Biochemist: The target is the H/ACA RNA-protein complex protein Gar1 from a Thermoprotei archaeon: MVFCRSFLSGVDLIRLGYFIHWTPSKKILVKMTMKKLPRLGVRVINSSGRVVGKVVDVIGPVKSPYAVVKPVRRNIDLKTYEELYIKPYFRRERK

The starting nanobody is: QVQLQESGGGLVEAGGSLRLSCLGSGLTFSDYVIGWFRQAPGKEREFVASIIVAIDKTNYADSVKGRFTISRDNAKNTVYLQMSSLKPEDTAVYYCAGVSSADSLVWGQGTQVTVSS

In silico complex, binder last:
């Protein structure tokens, strides 16, 4: 799978997963496909380069995790299976 | 070798019913979200219904709510789309699709549904 190419020149993004549906609490539910758990608070970006929210939780079975994303506003339009992304996180090297 | 195979399409009169099946092979559906999509000639593929198999949670496009029901049979590794009150506008090739934490999006080959007036 190739990183999103059309909207963020020079920025590498990691696919978080696919949008499934809105939760009852009005959060964005994402079926995760990335192998590492995302940091809570990381911003989530759609395929058009727009920020749609931030990760507030990771739930579900260990082998089938879901990210719960708090939207930036309630009227965000998302299509089922739309790919969603995060920016890479780099930890500072410790000594 | 994850594969999805649709079946159950055919010709039906308006107002009629049809049940589509999506059989998974090389996979266990409990790790998947399975969706049904459709594409009419000259139109974009559009979402119809989805199920989060592990928790039996469903979602539907507004155009099919109350008429279509998605369900699963764990023992048969199969997801169904029960279509009722069919309209000519439901005429399309219907595809099942799946996504899991380990894989990219996987599509079946499609099954034709034709609703005559």
């Amino acid at each position: 799978m190739v990183f999103c190419r059309s909207f963020l020149s020079g920025v590498d993004l990691i696919r978080l997963g696919y949008f499934i549906h809105w939760t009852p609490s009005k959060k964005i539910l994402v079926k995760m496909t990335m192998k590492k758990l995302p940091r809570l608070g990381v911003r989530v970006i759609n395929s058009s380069g727009r920020v749609v929210g931030k990760v507030v939780d990771v739930i579900g079975p260990v082998k089938s995790p879901y990210a719960v994303v708090k939207p930036v506003r309630r009227n965000i339009d998302l299509k089922t299976y739309e790919e969603l992304y995060i920016k890479p996180y780099f930890r500072r090297e410790r000594k | 070798q994850v594969q999805l195979q649709e079946s159950g399409g055919g010709l039906v009169e308006a107002g009629g019913s049809l049940r589509l099946s999506c059989l998974g092979s090389g996979l266990t559906f409990s790790d998947y979200v399975i969706g049904w999509f459709r594409q009419a000639p000259g139109k974009e593929r559009e979402f119809v219904a989805s199920i989060i198999v592990a928790i039996d949670k469903t979602n539907y496009a507004d155009s099919v709510k109350g008429r279509f029901t998605i369900s699963r049979d764990n023992a048969k590794n199969t997801v169904y789309l029960q279509m009722s009150s069919l309209k000519p506008e439901d005429t399309a090739v219907y595809y099942c699709a799946g996504v899991s934490s380990a894989d990219s999006l996987v599509w079946g080959q499609g099954t034709q549904v034709t609703v005559s007036s």

Structural biologist: All structures and outcomes here are computed, so they describe predicted interface quality without any measurement behind them.

Biochemist: Numbering each chain sequentially, the first step is V99S/S100T in CDR3. What happens?

Structural biologist: Val99 rests against target Tyr18 and Tyr81, while Ser100 grazes target Lys31, Met32 and Thr33. The pair is strongly disfavored by the calculation, and no reliable pose emerges. Losing valine's hydrophobic contact may be responsible, but the two effects cannot be separated.

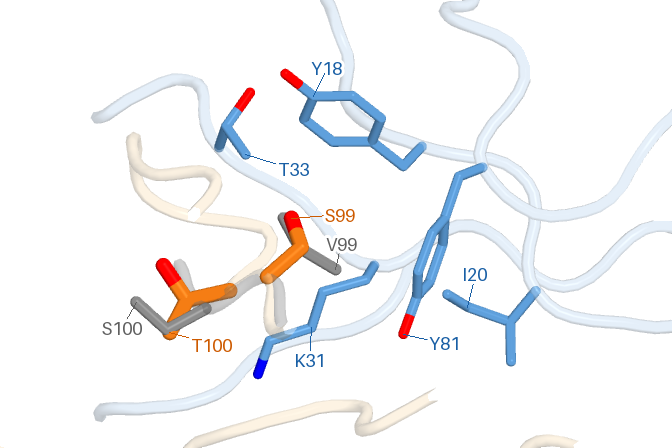
V99S/S100T is overlaid on the earlier pose, with old side chains gray, new ones orange and target residues, including Tyr18 and Tyr81, blue. The close-ups each come from a single predicted structure, whose polar contacts are dashed; some don't hold up in repeat predictions, and the text doesn't count them.

Biochemist: What about V99L alone, against those same tyrosines?

Structural biologist: Predicted affinity decreases, and the binder's placement is uncertain. Leucine is also hydrophobic, so valine's compact shape probably matters.

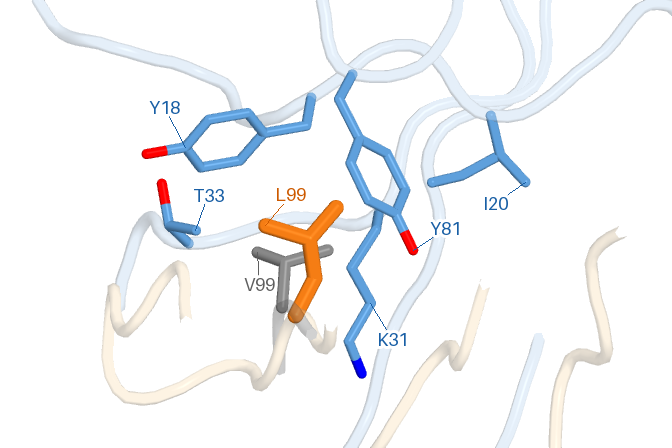
V99L is shown with target Tyr18, Lys31 and Tyr81.

Biochemist: And K57S in CDR2?

Structural biologist: Lys57 only brushes target His21. The variant is predicted to bind better and becomes the running best. Ser57 makes no lasting contact with Gar1, so the contacts leave the gain unexplained.

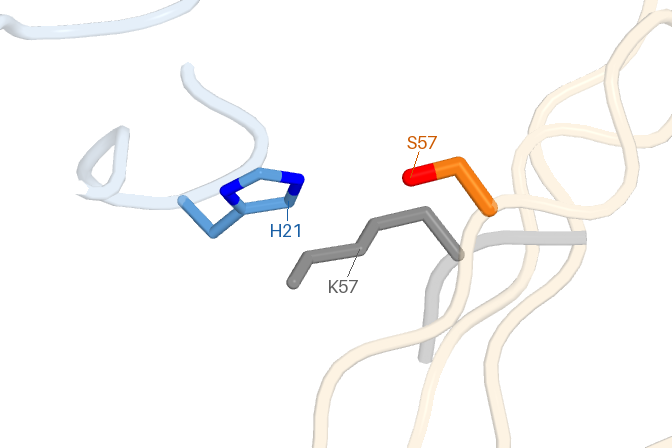
K57S appears with target His21.

Biochemist: What does adding A102R/L105K in CDR3 do?

Structural biologist: Ala102 has no consistent partner, and Leu105 lies against target Tyr18 and Tyr81. Predicted affinity increases, so both replacements are carried forward. Arg102 also lacks a partner, while Lys105 keeps both tyrosine contacts, plausibly through the hydrocarbon part of its side chain. Neither can be credited alone.

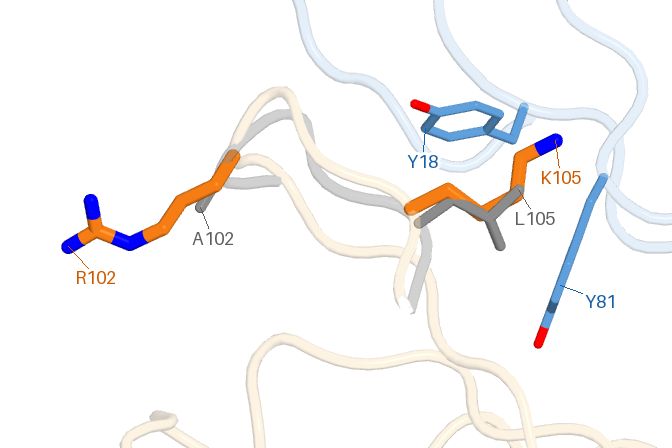
A102R/L105K is drawn with target Tyr18 and Tyr81.

Biochemist: How does G35S in CDR1 fare?

Structural biologist: Gly35 hydrogen-bonds through its backbone to target Tyr81. Predicted affinity is essentially unchanged, and the running best keeps glycine. Ser35 preserves that bond, adds another and nestles against the same tyrosine, so extra contacts need not bring a gain.

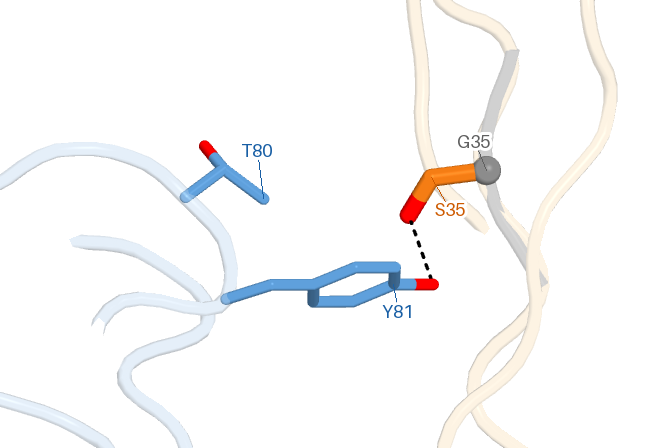
G35S is shown with target Thr80 and Tyr81.

Biochemist: And G35K, at that same backbone contact?

Structural biologist: It is predicted to bind far worse, with no dependable pose. The space beside target Tyr81 probably accommodates serine but not a long, charged side chain.

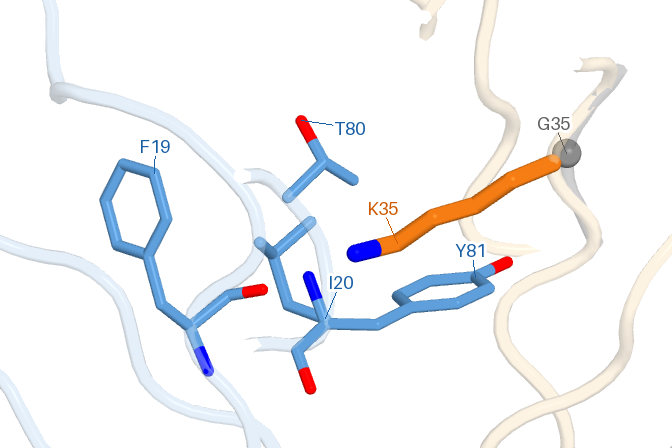
G35K is overlaid on the earlier pose near target Phe19, Ile20 and Tyr81.

Biochemist: What if that glycine becomes leucine, G35L?

Structural biologist: Predicted affinity decreases sharply. Leu35 touches target Tyr81, but binder positions 33, 35 and 97 lose their backbone hydrogen bonds to it, and binder Phe37 leaves target Thr80. The tyrosine instead gains a backbone bond from binder Gly98 and contact with binder Trp107. Bulk seems to disturb its seating even without a charge.

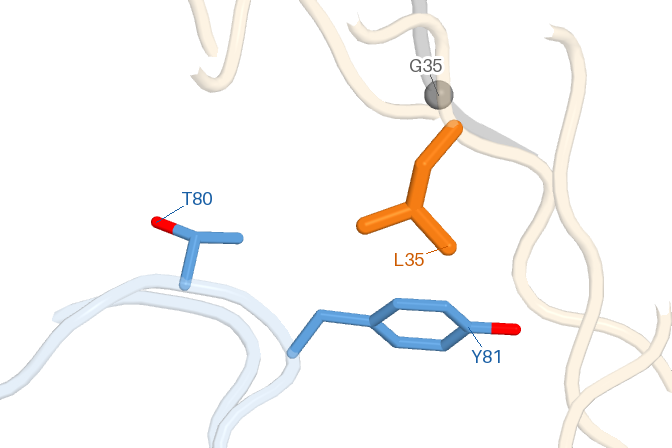
G35L appears with target Thr80 and Tyr81.

Biochemist: What comes of S104I in CDR3?

Structural biologist: Ser104 lightly touches target Tyr18. The replacement is heavily disfavored by the calculation. Ile104 holds no stable contact, and binder Lys105 loses its packing against target Tyr81, suggesting that the branched side chain distorts the loop.

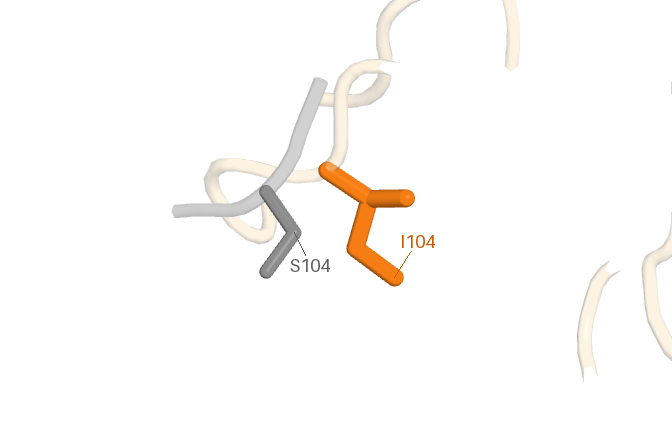
S104I is shown with no target residue near enough to draw.

Biochemist: And S100Q?

Structural biologist: In the running best, Ser100 skims target Tyr18, Lys31, Met32 and Thr33. With glutamine, the design is predicted to bind much worse and cannot be placed reliably. There may be too little room for the longer side chain.

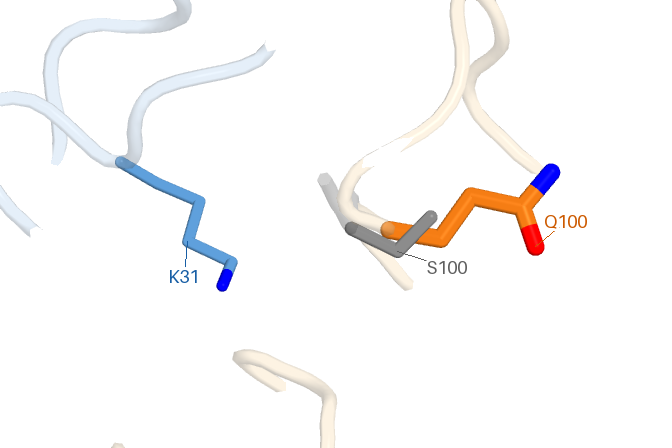
S100Q is drawn with target Lys31.

Biochemist: How about D103F, further along CDR3?

Structural biologist: Asp103 has only marginal contact with target Tyr18. Predicted affinity decreases greatly, leaving no trustworthy pose. That faint contact hardly explains the loss, though aspartate might support the loop's shape.

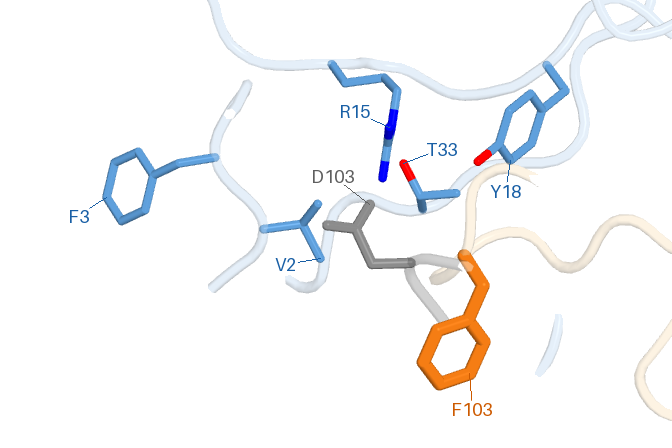
D103F is overlaid on the earlier pose near target Phe3, Arg15 and Tyr18.

Biochemist: What does D31H/G35F do in CDR1?

Structural biologist: Binder Asp31 forms a salt bridge and a backbone hydrogen bond with target Lys31, plus a hydrogen bond to target Ser64. Gly35 bonds to target Tyr81. The pair is predicted to bind far worse, and its pose is unresolved. Removing the negative charge and crowding position 35 could each contribute.

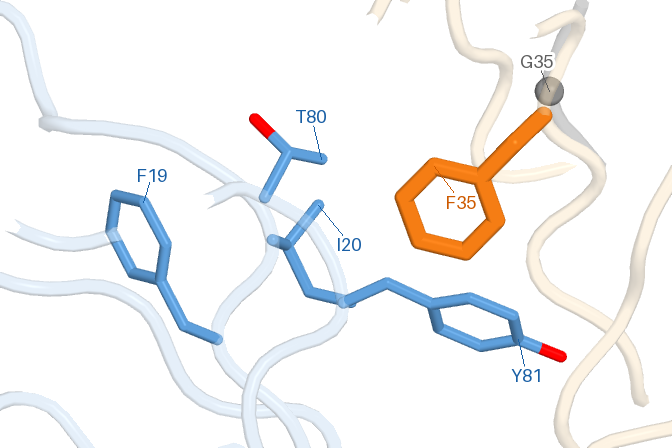
G35F is shown with target Phe19, Ile20 and Tyr81.

Biochemist: And G98P/R102F in CDR3?

Structural biologist: Gly98 just reaches target Tyr81, while Arg102 has no regular partner. This step is strongly disfavored by the calculation and yields no convincing complex. Proline may strain the backbone, or phenylalanine may suit an exposed site poorly.

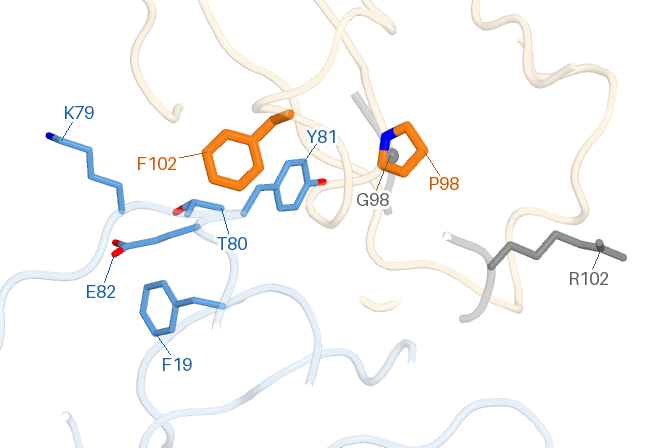
G98P/R102F is overlaid on the earlier pose with target Thr80, Tyr81 and Glu82.

Biochemist: What happens with V99D/S100T?

Structural biologist: Val99 now sits against target Tyr18, Lys31 and Tyr81, beside Ser100's glancing contacts. There is a large decrease in predicted affinity, with no settled pose. Burying a carboxylate among aromatic rings is probably costly, although S100T, shared with the first step, could also be harmful.

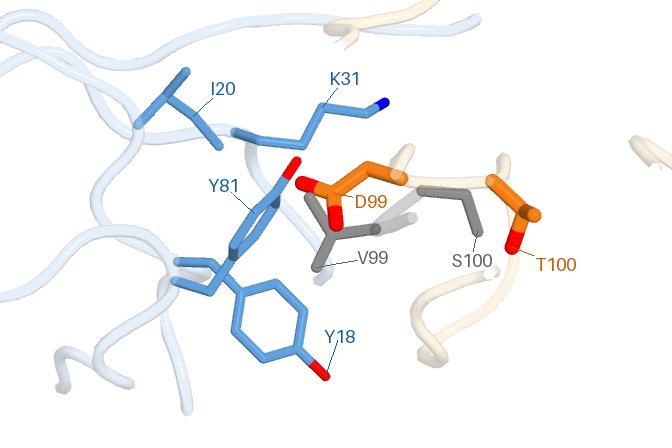
V99D/S100T appears with target Tyr18, Lys31 and Tyr81.

Biochemist: How does A97L/D103W in CDR3 fare?

Structural biologist: Ala97 contacts target Tyr81 through packing and a backbone hydrogen bond, and Asp103 grazes target Tyr18. The variant is predicted to bind much worse, and its contacts cannot be assigned. Leucine may crowd Tyr81, while tryptophan may repeat the trouble with D103F.

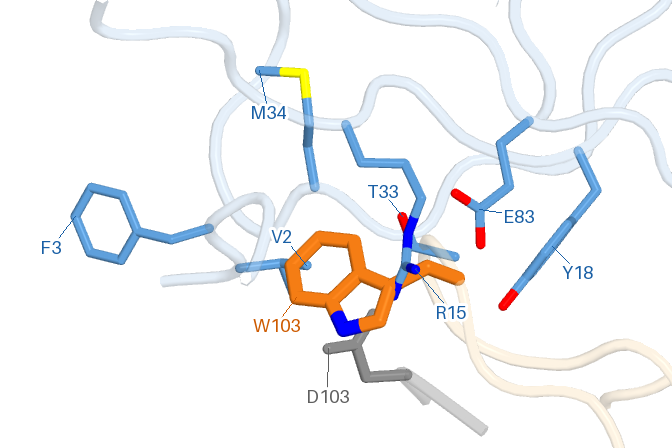
D103W is overlaid on the earlier pose near target Phe3, Arg15 and Tyr18.

Biochemist: And S104G?

Structural biologist: Ser104 has just its light contact with target Tyr18. Glycine is favored by the calculation and joins the running best. Gly104 brushes target Tyr18 and Thr33, and binder Ser101 gains a hydrogen bond to the backbone of target Met32. Given the isoleucine result, a small, flexible residue here probably helps the loop settle.

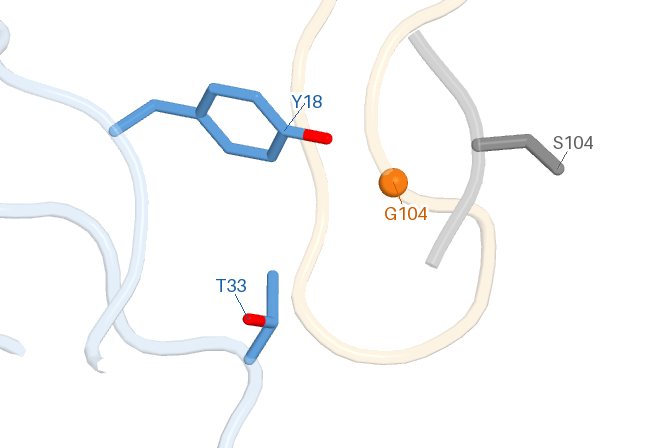
S104G is drawn with target Tyr18 and Thr33.

Biochemist: What about I52W/G98R?

Structural biologist: Ile52 in CDR2 skims target His21, Leu29 and Tyr66, and Gly98 borders target Tyr81. Predicted affinity decreases steeply, and no clear pose remains. Either large side chain could overfill its space.

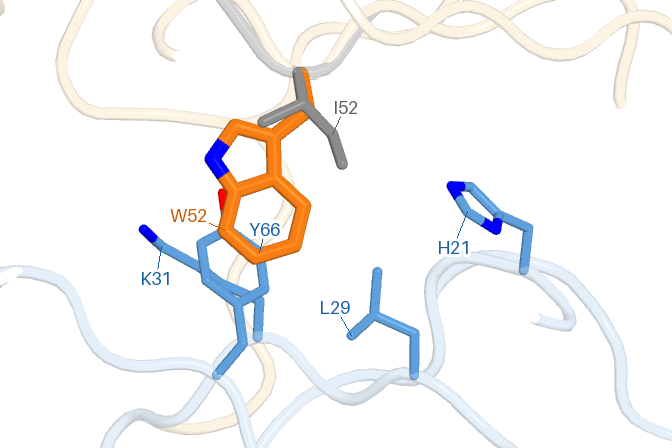
I52W is overlaid on the earlier pose near target His21, Leu29 and Tyr66.

Biochemist: Which design is best overall?

Structural biologist: The one carrying K57S/A102R/S104G/L105K, which has a confidently modelled interface and is predicted to bind far better than the start: QVQLQESGGGLVEAGGSLRLSCLGSGLTFSDYVIGWFRQAPGKEREFVASIIVAIDSTNYADSVKGRFTISRDNAKNTVYLQMSSLKPEDTAVYYCAGVSSRDGKVWGQGTQVTVSS

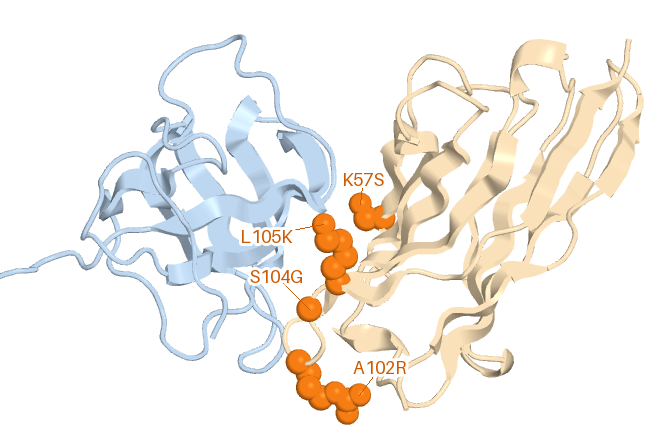
The final complex shows Gar1 in pale blue and the binder in pale orange, with side chains that differ from the start as orange spheres.

Biochemist: So what does this target want from a binder?

Structural biologist: The predictions favor a snug seat for target Tyr81, with backbone hydrogen bonds from binder Val33, Gly35 and Ala97 and packing from Phe37, Ala97, Val99 and Lys105. Binder Val99 and Lys105 also cover target Tyr18, and Lys105 bonds to the backbone of Tyr81.

Around this core, the binder's acidic Asp31 and Glu44 pair with target Lys31 and Lys79, respectively, and its aromatic Phe37 and Phe47 meet target Thr80. Binder Val33 lies against target Ile20 and Tyr66, binder Asn59 meets target His21, and binder Ser101 bonds to the target's Met32 backbone. None of these binder residues is varied alone, so their importance is inferred from the structure.

Within the binder, the calculations favor glycine or serine at 35, serine at 57 and 100, compact hydrophobic valine at 99, aspartate at 103 and glycine at 104. Above all, they disfavor added bulk at 35, 99, 100, 103 and 104, where the binder approaches the target's Tyr18 and Tyr81.